Substitutions in a minibinder against a probable nicotinate-nucleotide adenylyltransferase

The starting design was an 81-residue minibinder that set a helix, three strands and a loop against a probable nicotinate-nucleotide adenylyltransferase from the Terrabacteria group. Every structure and outcome here reflects how a computer model saw the interface, and none was measured in a lab.

Target sequence: MIIVFGGAFNPPTIAHKEIYHFIHELVPVDKFIFLPVSKKYSKASLIEDKHRLQMLKILTADLNDAIVSEIETEDEEFLGTYQSLLKIKNQYPHQEVAFVLGADNLNHLDQWINAEKLVSEFKFIIVNRHKKNLDKLIEKKTLLKNHKSHFIILENFHSNISSSLFRETLDPYYVDEGIYHYIMKHDLYRGGKD

Starting binder sequence: MKLTEEERKKLAESLKEDVKELAEENNVSEEDLKFELYRGKEGNAAIHISFDDPLSGIFVELYDLEDAKKILKEEFGIDIP

The predicted pose of the binder on its target:
Amino acid sequence: MIIVFGGAFNPPTIAHKEIYHFIHELVPVDKFIFLPVSKKYSKASLIEDKHRLQMLKILTADLNDAIVSEIETEDEEFLGTYQSLLKIKNQYPHQEVAFVLGADNLNHLDQWINAEKLVSEFKFIIVNRHKKNLDKLIEKKTLLKNHKSHFIILENFHSNISSSLFRETLDPYYVDEGIYHYIMKHDLYRGGKD
Amino acid sequence: MKLTEEERKKLAESLKEDVKELAEENNVSEEDLKFELYRGKEGNAAIHISFDDPLSGIFVELYDLEDAKKILKEEFGIDIP
Repeated sequence: MIIVFGGAFNPPTIAHKEIYHFIHELVPVDKFIFLPVSKKYSKASLIEDKHRLQMLKILTADLNDAIVSEIETEDEEFLGTYQSLLKIKNQYPHQEVAFVLGADNLNHLDQWINAEKLVSEFKFIIVNRHKKNLDKLIEKKTLLKNHKSHFIILENFHSNISSSLFRETLDPYYVDEGIYHYIMKHDLYRGGKD
Repeated sequence: MKLTEEERKKLAESLKEDVKELAEENNVSEEDLKFELYRGKEGNAAIHISFDDPLSGIFVELYDLEDAKKILKEEFGIDIP
């Protein structure tokens, strides 16, 4: 299975690596793709794409099946999740592709761009951090119910680490040592809340 | 594919409920949440509402950027040009 994990990675933290290991323990993984969003289309207070891409390369350097995708950082504009997954599927045409979601997103998935194709053509790994009743939510939505076998629910992921905690404290505890040195070398996240 | 006014209001009410739940789950106020608008080249958009916890946040994709802007402005008081 090709696993696609999207996010800001601002910066990549130990929590992102914990999610990688958590999924690896519970599902068969052939490749694990880190898919960073672009500063270009989000206009969020993200640091430059080049820095987040390099830090992800540092994070994944000791992870043999992990890769960093530039699909969403190459374009000036947001593609939509279906189009990003379709581009990845074209690189791995004989393997299943699964997208990692937090449980909070399942409620609106049937309203996303190309939702019917997205849900019918791809699998989803749903990480349930807050004990939501995801079976009830899937049964409530006709599109999701009709593709129930595409939803792999993973329970009990916990982490006390986040990118915002790093940005607020600059504590090396939250990141890999190589990422910490990169951040200090380039004076990233100086000034606190970004 | 623009939303009808009814569809937009229904989505907005659902998002309002989800925002309340997200704030409660993270022990923060709704004012501490980050609201972001992603812009696509075909007039599409996404709304991302988060507290910056991995896999914790609300993400919804929309065919029409103006629908996303209206939801943010009318329901959350966020004026993004």

The binder's first helix lay along target N107, H108, H130 and K132. Its first strand ran past target Y41 and F78, its third reached T81, W112 and I113, and the loop carrying binder P54 and L55 dipped into a largely hydrophobic pocket. Each variant was compared with the template, meaning the best design so far, initially this one. Below, binder residues are given by position or labelled as the binder's; all other numbered residues are the target's.

The first variant combined E to N at position 25, E to Y at position 36 and D to L at position 52. Position 25 had paired with K132 and touched H130 while sitting near the like-charged D104; position 36 had rested on A44, and position 52 had grazed S162 and S164. The target was predicted to be bound less well than by the template. The leucine reached L165, but the K132 salt bridge and the backbone hydrogen bond from binder P54 to R129 disappeared. No single substitution could be blamed.

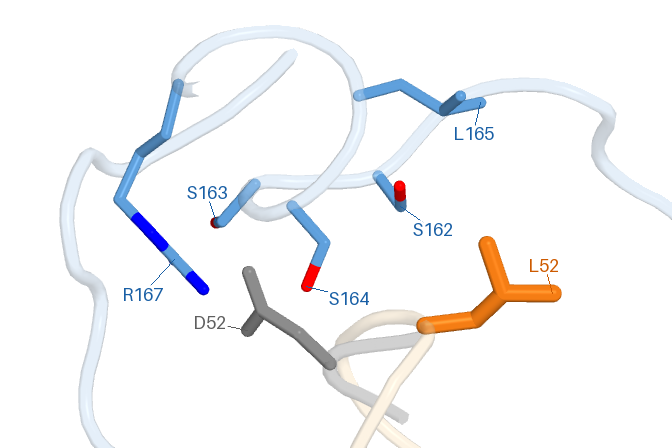
D to L at binder position 52, with the old side chain gray, the new one orange and target residues S162 to L165 and R167 blue. The close-ups each come from a single predicted structure, whose polar contacts are dashed; the text counts only contacts that most of the models share.

Next came D to Y at position 52 alone, again replacing that light contact with S162 and S164. The predicted hold was much weaker. The tyrosine met S162 and L165, while binder P54 again lost its R129 bond and binder L55 left V100. A larger, uncharged residue here probably shifted the loop in its pocket.

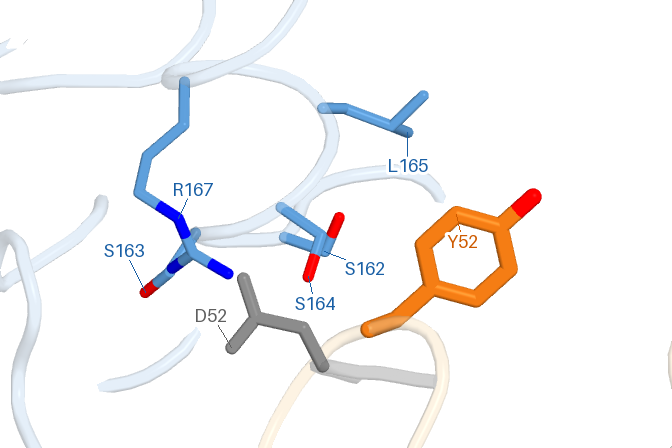
D to Y at binder position 52, near target S162, S164 and L165.

P to K at position 54 replaced a proline lying against A15, H16 and I19. This made no real difference to predicted binding. The lysine kept A15 and the R129 backbone bond, reached F157, and hydrogen-bonded to the backbones of S159 and I161. Those gains may have been offset by leaving I19 and placing a positive charge near R129.

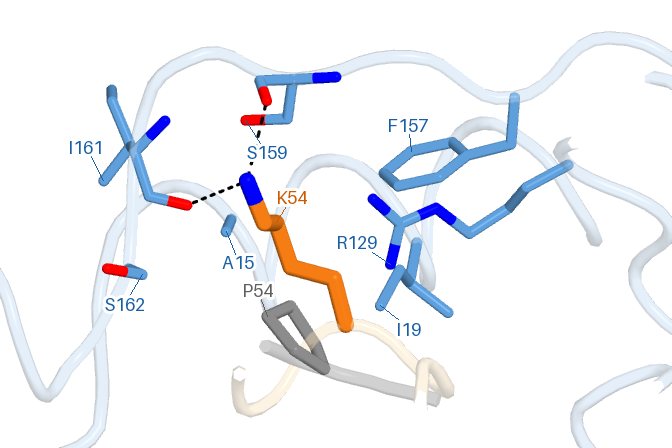
P to K at binder position 54, among target A15, I19, R129, F157, S159 and I161.

Another variant joined L to A at position 11, Y to E at position 38 and F to N at position 59. The leucine had only brushed H108 and Q111, the tyrosine had contacted Y41, S42 and F78, and the phenylalanine had leaned on F78 and W112. The target was expected to be bound far less well. The asparagine preserved backbone bonds to N105 and W112 but left F78, and the glutamate touched only F78. Binder R39 also lost its backbone bond to F78. Removing both aromatic rings plausibly left this patch poorly covered.

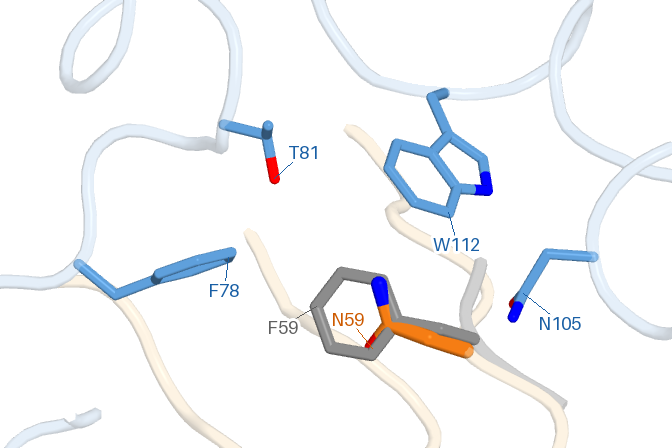
F to N at binder position 59, beside target F78, N105 and W112.

R to K at position 39, A to F at position 46 and V to W at position 60 came together. The arginine had paired its backbone with Y41 and F78, the alanine had touched F78, and the valine H108. The modelled hold was far weaker. No reliable placement emerged, so crowding by the two large rings is only a guess.

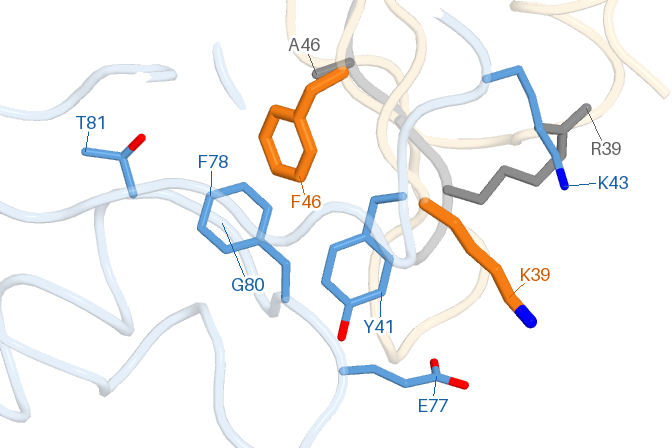
R to K at binder position 39 and A to F at position 46, near target Y41, E77 and F78.

The next variant had L to Q at position 11, K to E at position 41 and E to D at position 61. Position 11 had skimmed H108 and Q111, position 41 had touched E77, and position 61 had hydrogen-bonded to T81 amid F78, G80, W112 and I113. Together these made predicted binding much weaker. The model could not settle on an arrangement, though repulsion from E77 and a shorter reach toward T81 were both plausible causes.

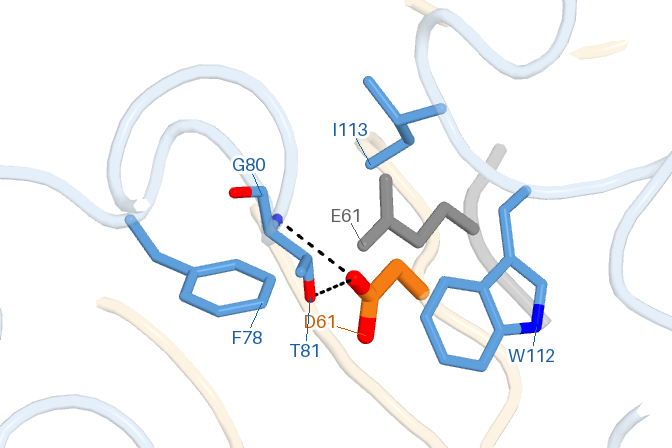
E to D at binder position 61, with target T81, W112 and I113.

E to D at position 21, R to Y at position 39 and E to L at position 61 altered the residues behind the K132 salt bridge, the backbone pairing with Y41 and F78, and the T81 hydrogen bonds, respectively. The target was predicted to be bound far more weakly. There was no trustworthy complex to inspect. Leucine cannot hydrogen-bond through its side chain, which may have contributed.

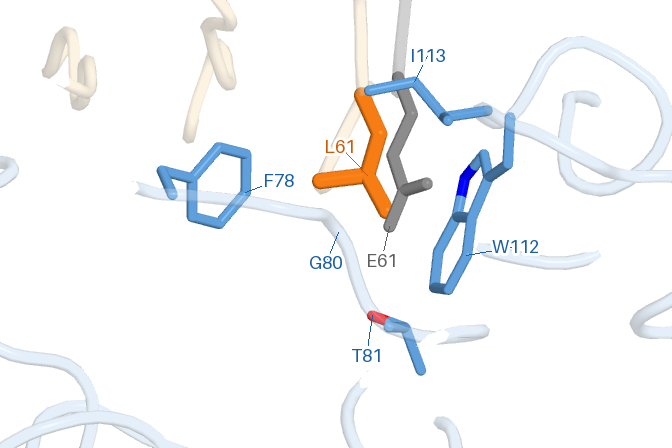
E to L at binder position 61, with target T81, W112 and I113.

K to R at position 41 exchanged the positive residue touching E77. The computed hold was essentially unchanged. The arginine formed salt bridges with D75 and E77, but such pairs may earn little when competing with water.

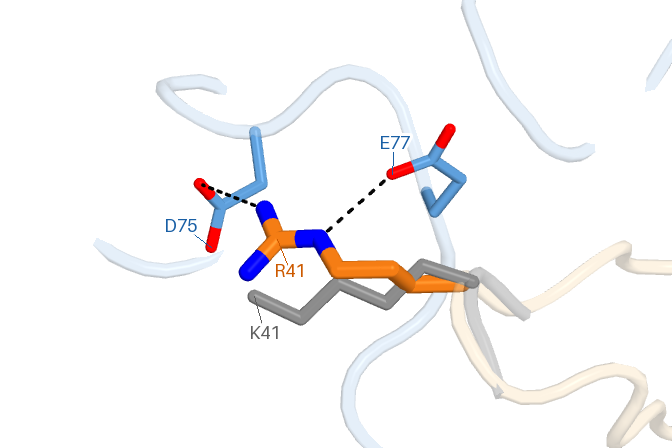
K to R at binder position 41, beside target D75 and E77.

G to L at position 57 added a side chain where the loop backbone had hydrogen-bonded to D104. It made predicted binding weaker. That bond vanished, binder P54 lost its bond to R129, and binder L55 withdrew from F5 and V100. The loop probably needed glycine's small size or backbone freedom.

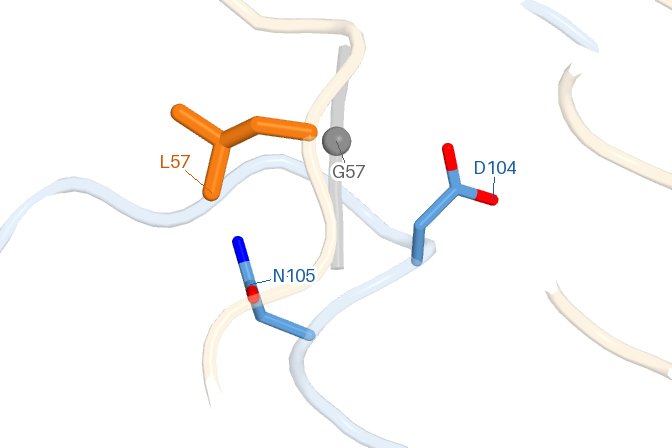
G to L at binder position 57, next to target D104 and N105.

Then came E to Q at position 25, I to H at position 58 and F to Y at position 59. The glutamate had sat among D104, H130 and K132, the isoleucine had grazed N105 and H108, and the phenylalanine had contacted F78 and W112. The target was expected to be bound about as well as before. The glutamine shed both the D104 repulsion and the K132 pairing, the histidine bonded to the D104 backbone, and the tyrosine kept W112 but left F78. Gains and losses perhaps cancelled.

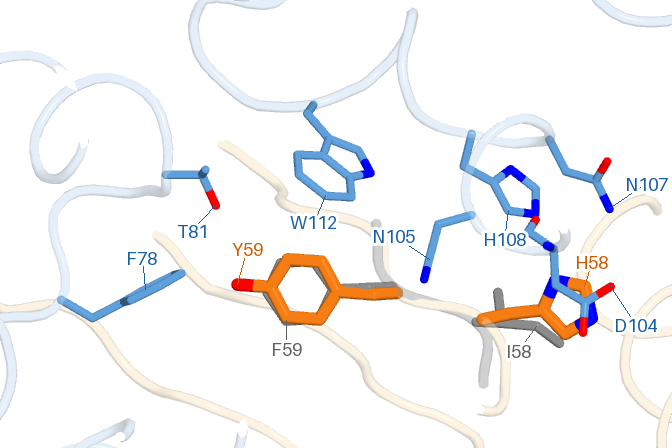
I to H at binder position 58 and F to Y at position 59, near target F78, D104, N105 and W112.

Y to N at position 63 removed a ring that had rested on I113 and hydrogen-bonded to the N114 backbone. The predicted hold was weaker. The asparagine still touched I113 but missed N114, suggesting that tyrosine's reach mattered.

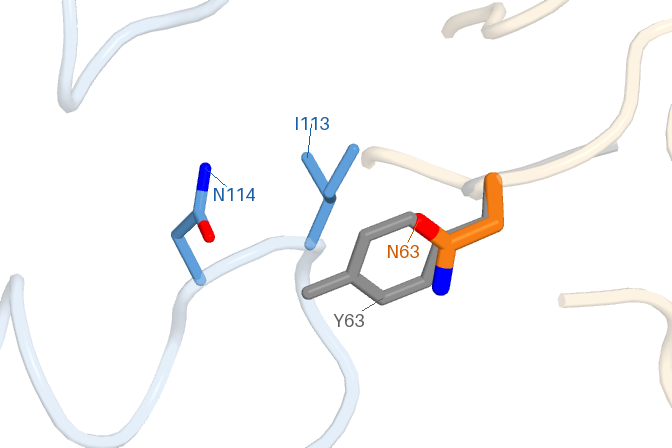
Y to N at binder position 63, with target I113 and N114.

A further variant combined L to I at position 55, I to F at position 58 and E to D at position 61. The leucine had filled the pocket of F5, I19, V100, L101, G102 and V127, the isoleucine had lightly met N105 and H108, and the glutamate had engaged T81. These made modelled binding much weaker. Although the phenylalanine spread over D104, N105 and H108, position 55 lost V100 and the aspartate lost T81 entirely. Either loss could have contributed.

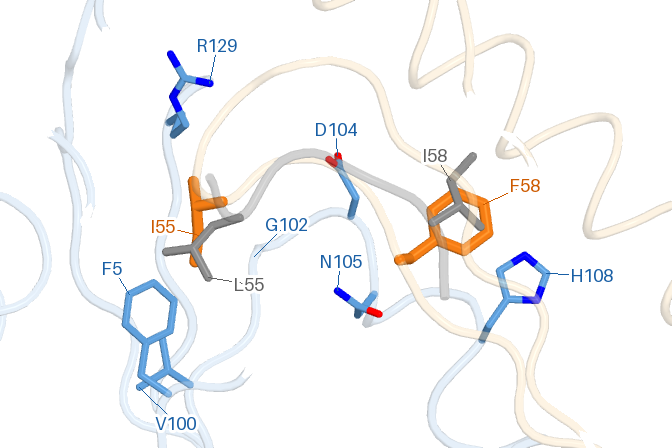
L to I at binder position 55 and I to F at position 58, with target F5, V100, D104, N105 and H108.

E to K at position 21, F to I at position 51 and L to R at position 62 followed. The glutamate had paired with K132, while the others had only brushed S164 and I113, respectively. The target was predicted to be bound less well. Position 51 gained a backbone bond to S164 and the arginine bonded to the Q111 backbone, but the lysine found no stable partner. The lost salt bridge may have outweighed both gains.

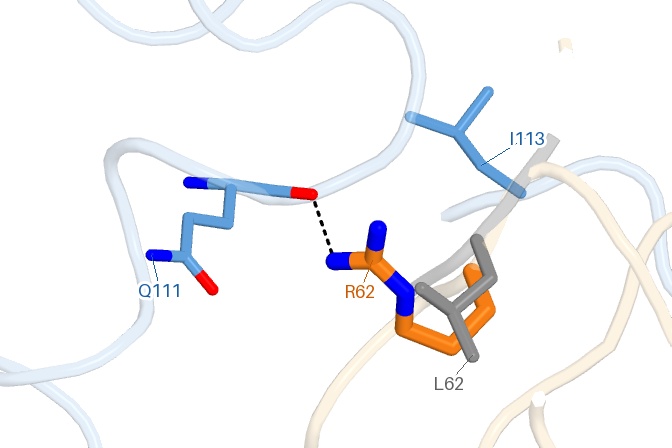
L to R at binder position 62, near target Q111 and I113.

E to R at position 25 reversed the charge that had sat among D104, H130 and K132. The predicted hold was stronger, and this variant became the template. The arginine formed a salt bridge with D104 and a hydrogen bond with H130, apparently worth its unfavorable proximity to K132. Neither neutral amide tried here had made those bonds.

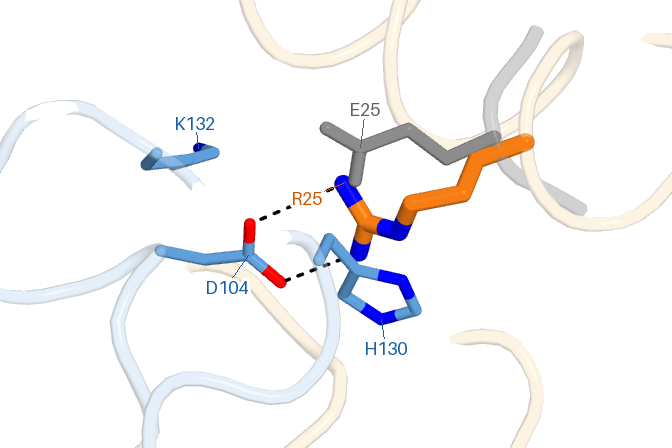
E to R at binder position 25, among target D104, H130 and K132.

On that template came K to Q at position 34, G to Y at position 40 and K to H at position 41. Position 34 had been near the like-charged R167, the glycine had scarcely reached E77 and F78, and position 41 had touched E77. The combination made predicted binding stronger and became the new template. The glutamine removed the repulsion, the tyrosine nestled against Y41, F78, L79 and G80, and the histidine touched E77 and L79 while taking over the F78 backbone pairing from binder R39. Fuller coverage of this loop likely helped, though no substitution was isolated.

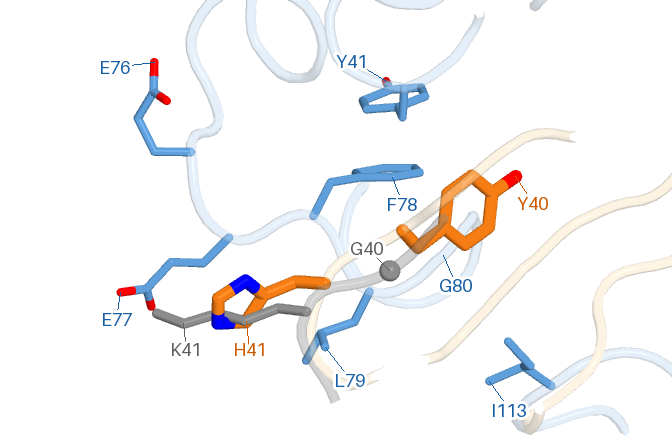
G to Y at binder position 40 and K to H at position 41, against target Y41 and E77 to G80.

E to R at position 61 replaced the glutamate bonded to T81 and enclosed by G80, W112 and I113. The target was expected to be bound far less well, and the template stayed. No dependable placement was found. Arginine was probably too long and lacked the acceptor oxygens T81 needed, consistent with the poor predictions for variants carrying aspartate or leucine here.

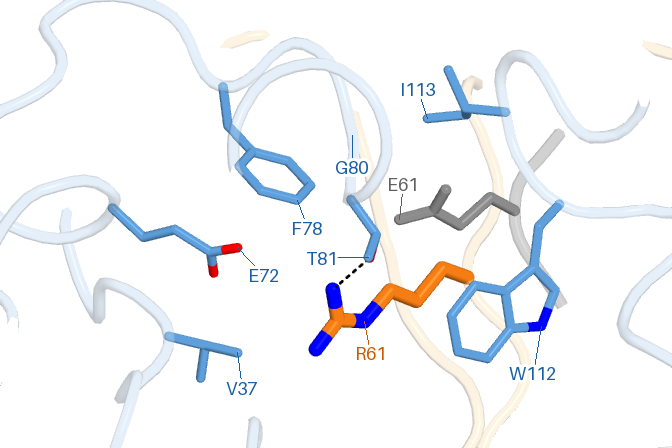
E to R at binder position 61, with target G80, T81, W112 and I113.

The best design overall thus carried R at position 25, Q at 34, Y at 40 and H at 41. It was predicted to bind better than the starting design, with a confidently modelled interface.

Final binder sequence: MKLTEEERKKLAESLKEDVKELAERNNVSEEDLQFELYRYHEGNAAIHISFDDPLSGIFVELYDLEDAKKILKEEFGIDIP

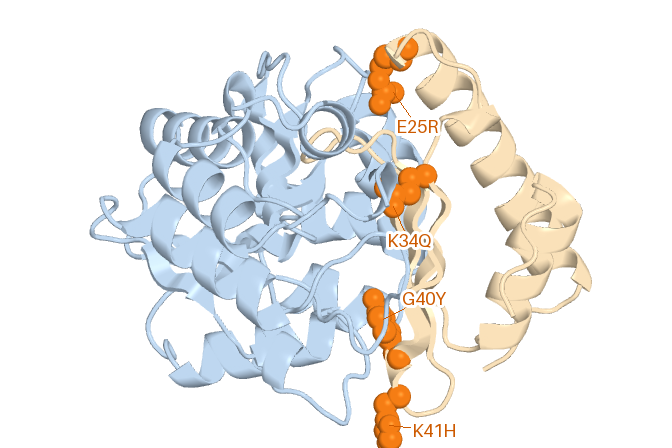
The whole final complex, with the target pale blue, the binder pale orange and side chains that differ from the start as orange spheres.

For this target, the predictions favor glutamate at binder position 61 facing T81, arginine at 25 facing D104 and H130, and a long tyrosine at 63 reaching I113 and N114. They also favor a well-seated pocket loop, with aspartate at 52, which paired with R167 in the final model, and glycine at 57. Evidence from combined substitutions supports leucine at 55, glutamate at 21 for K132, an aromatic at 59 against W112, and tyrosine and histidine at 40 and 41 along the F78 loop, together with a neutral residue at 34. Position 54 tolerated lysine. The predictions argue against bulk at 52 or 57, stripping the aromatics from 38 and 59 together, and replacing the glutamate at 61.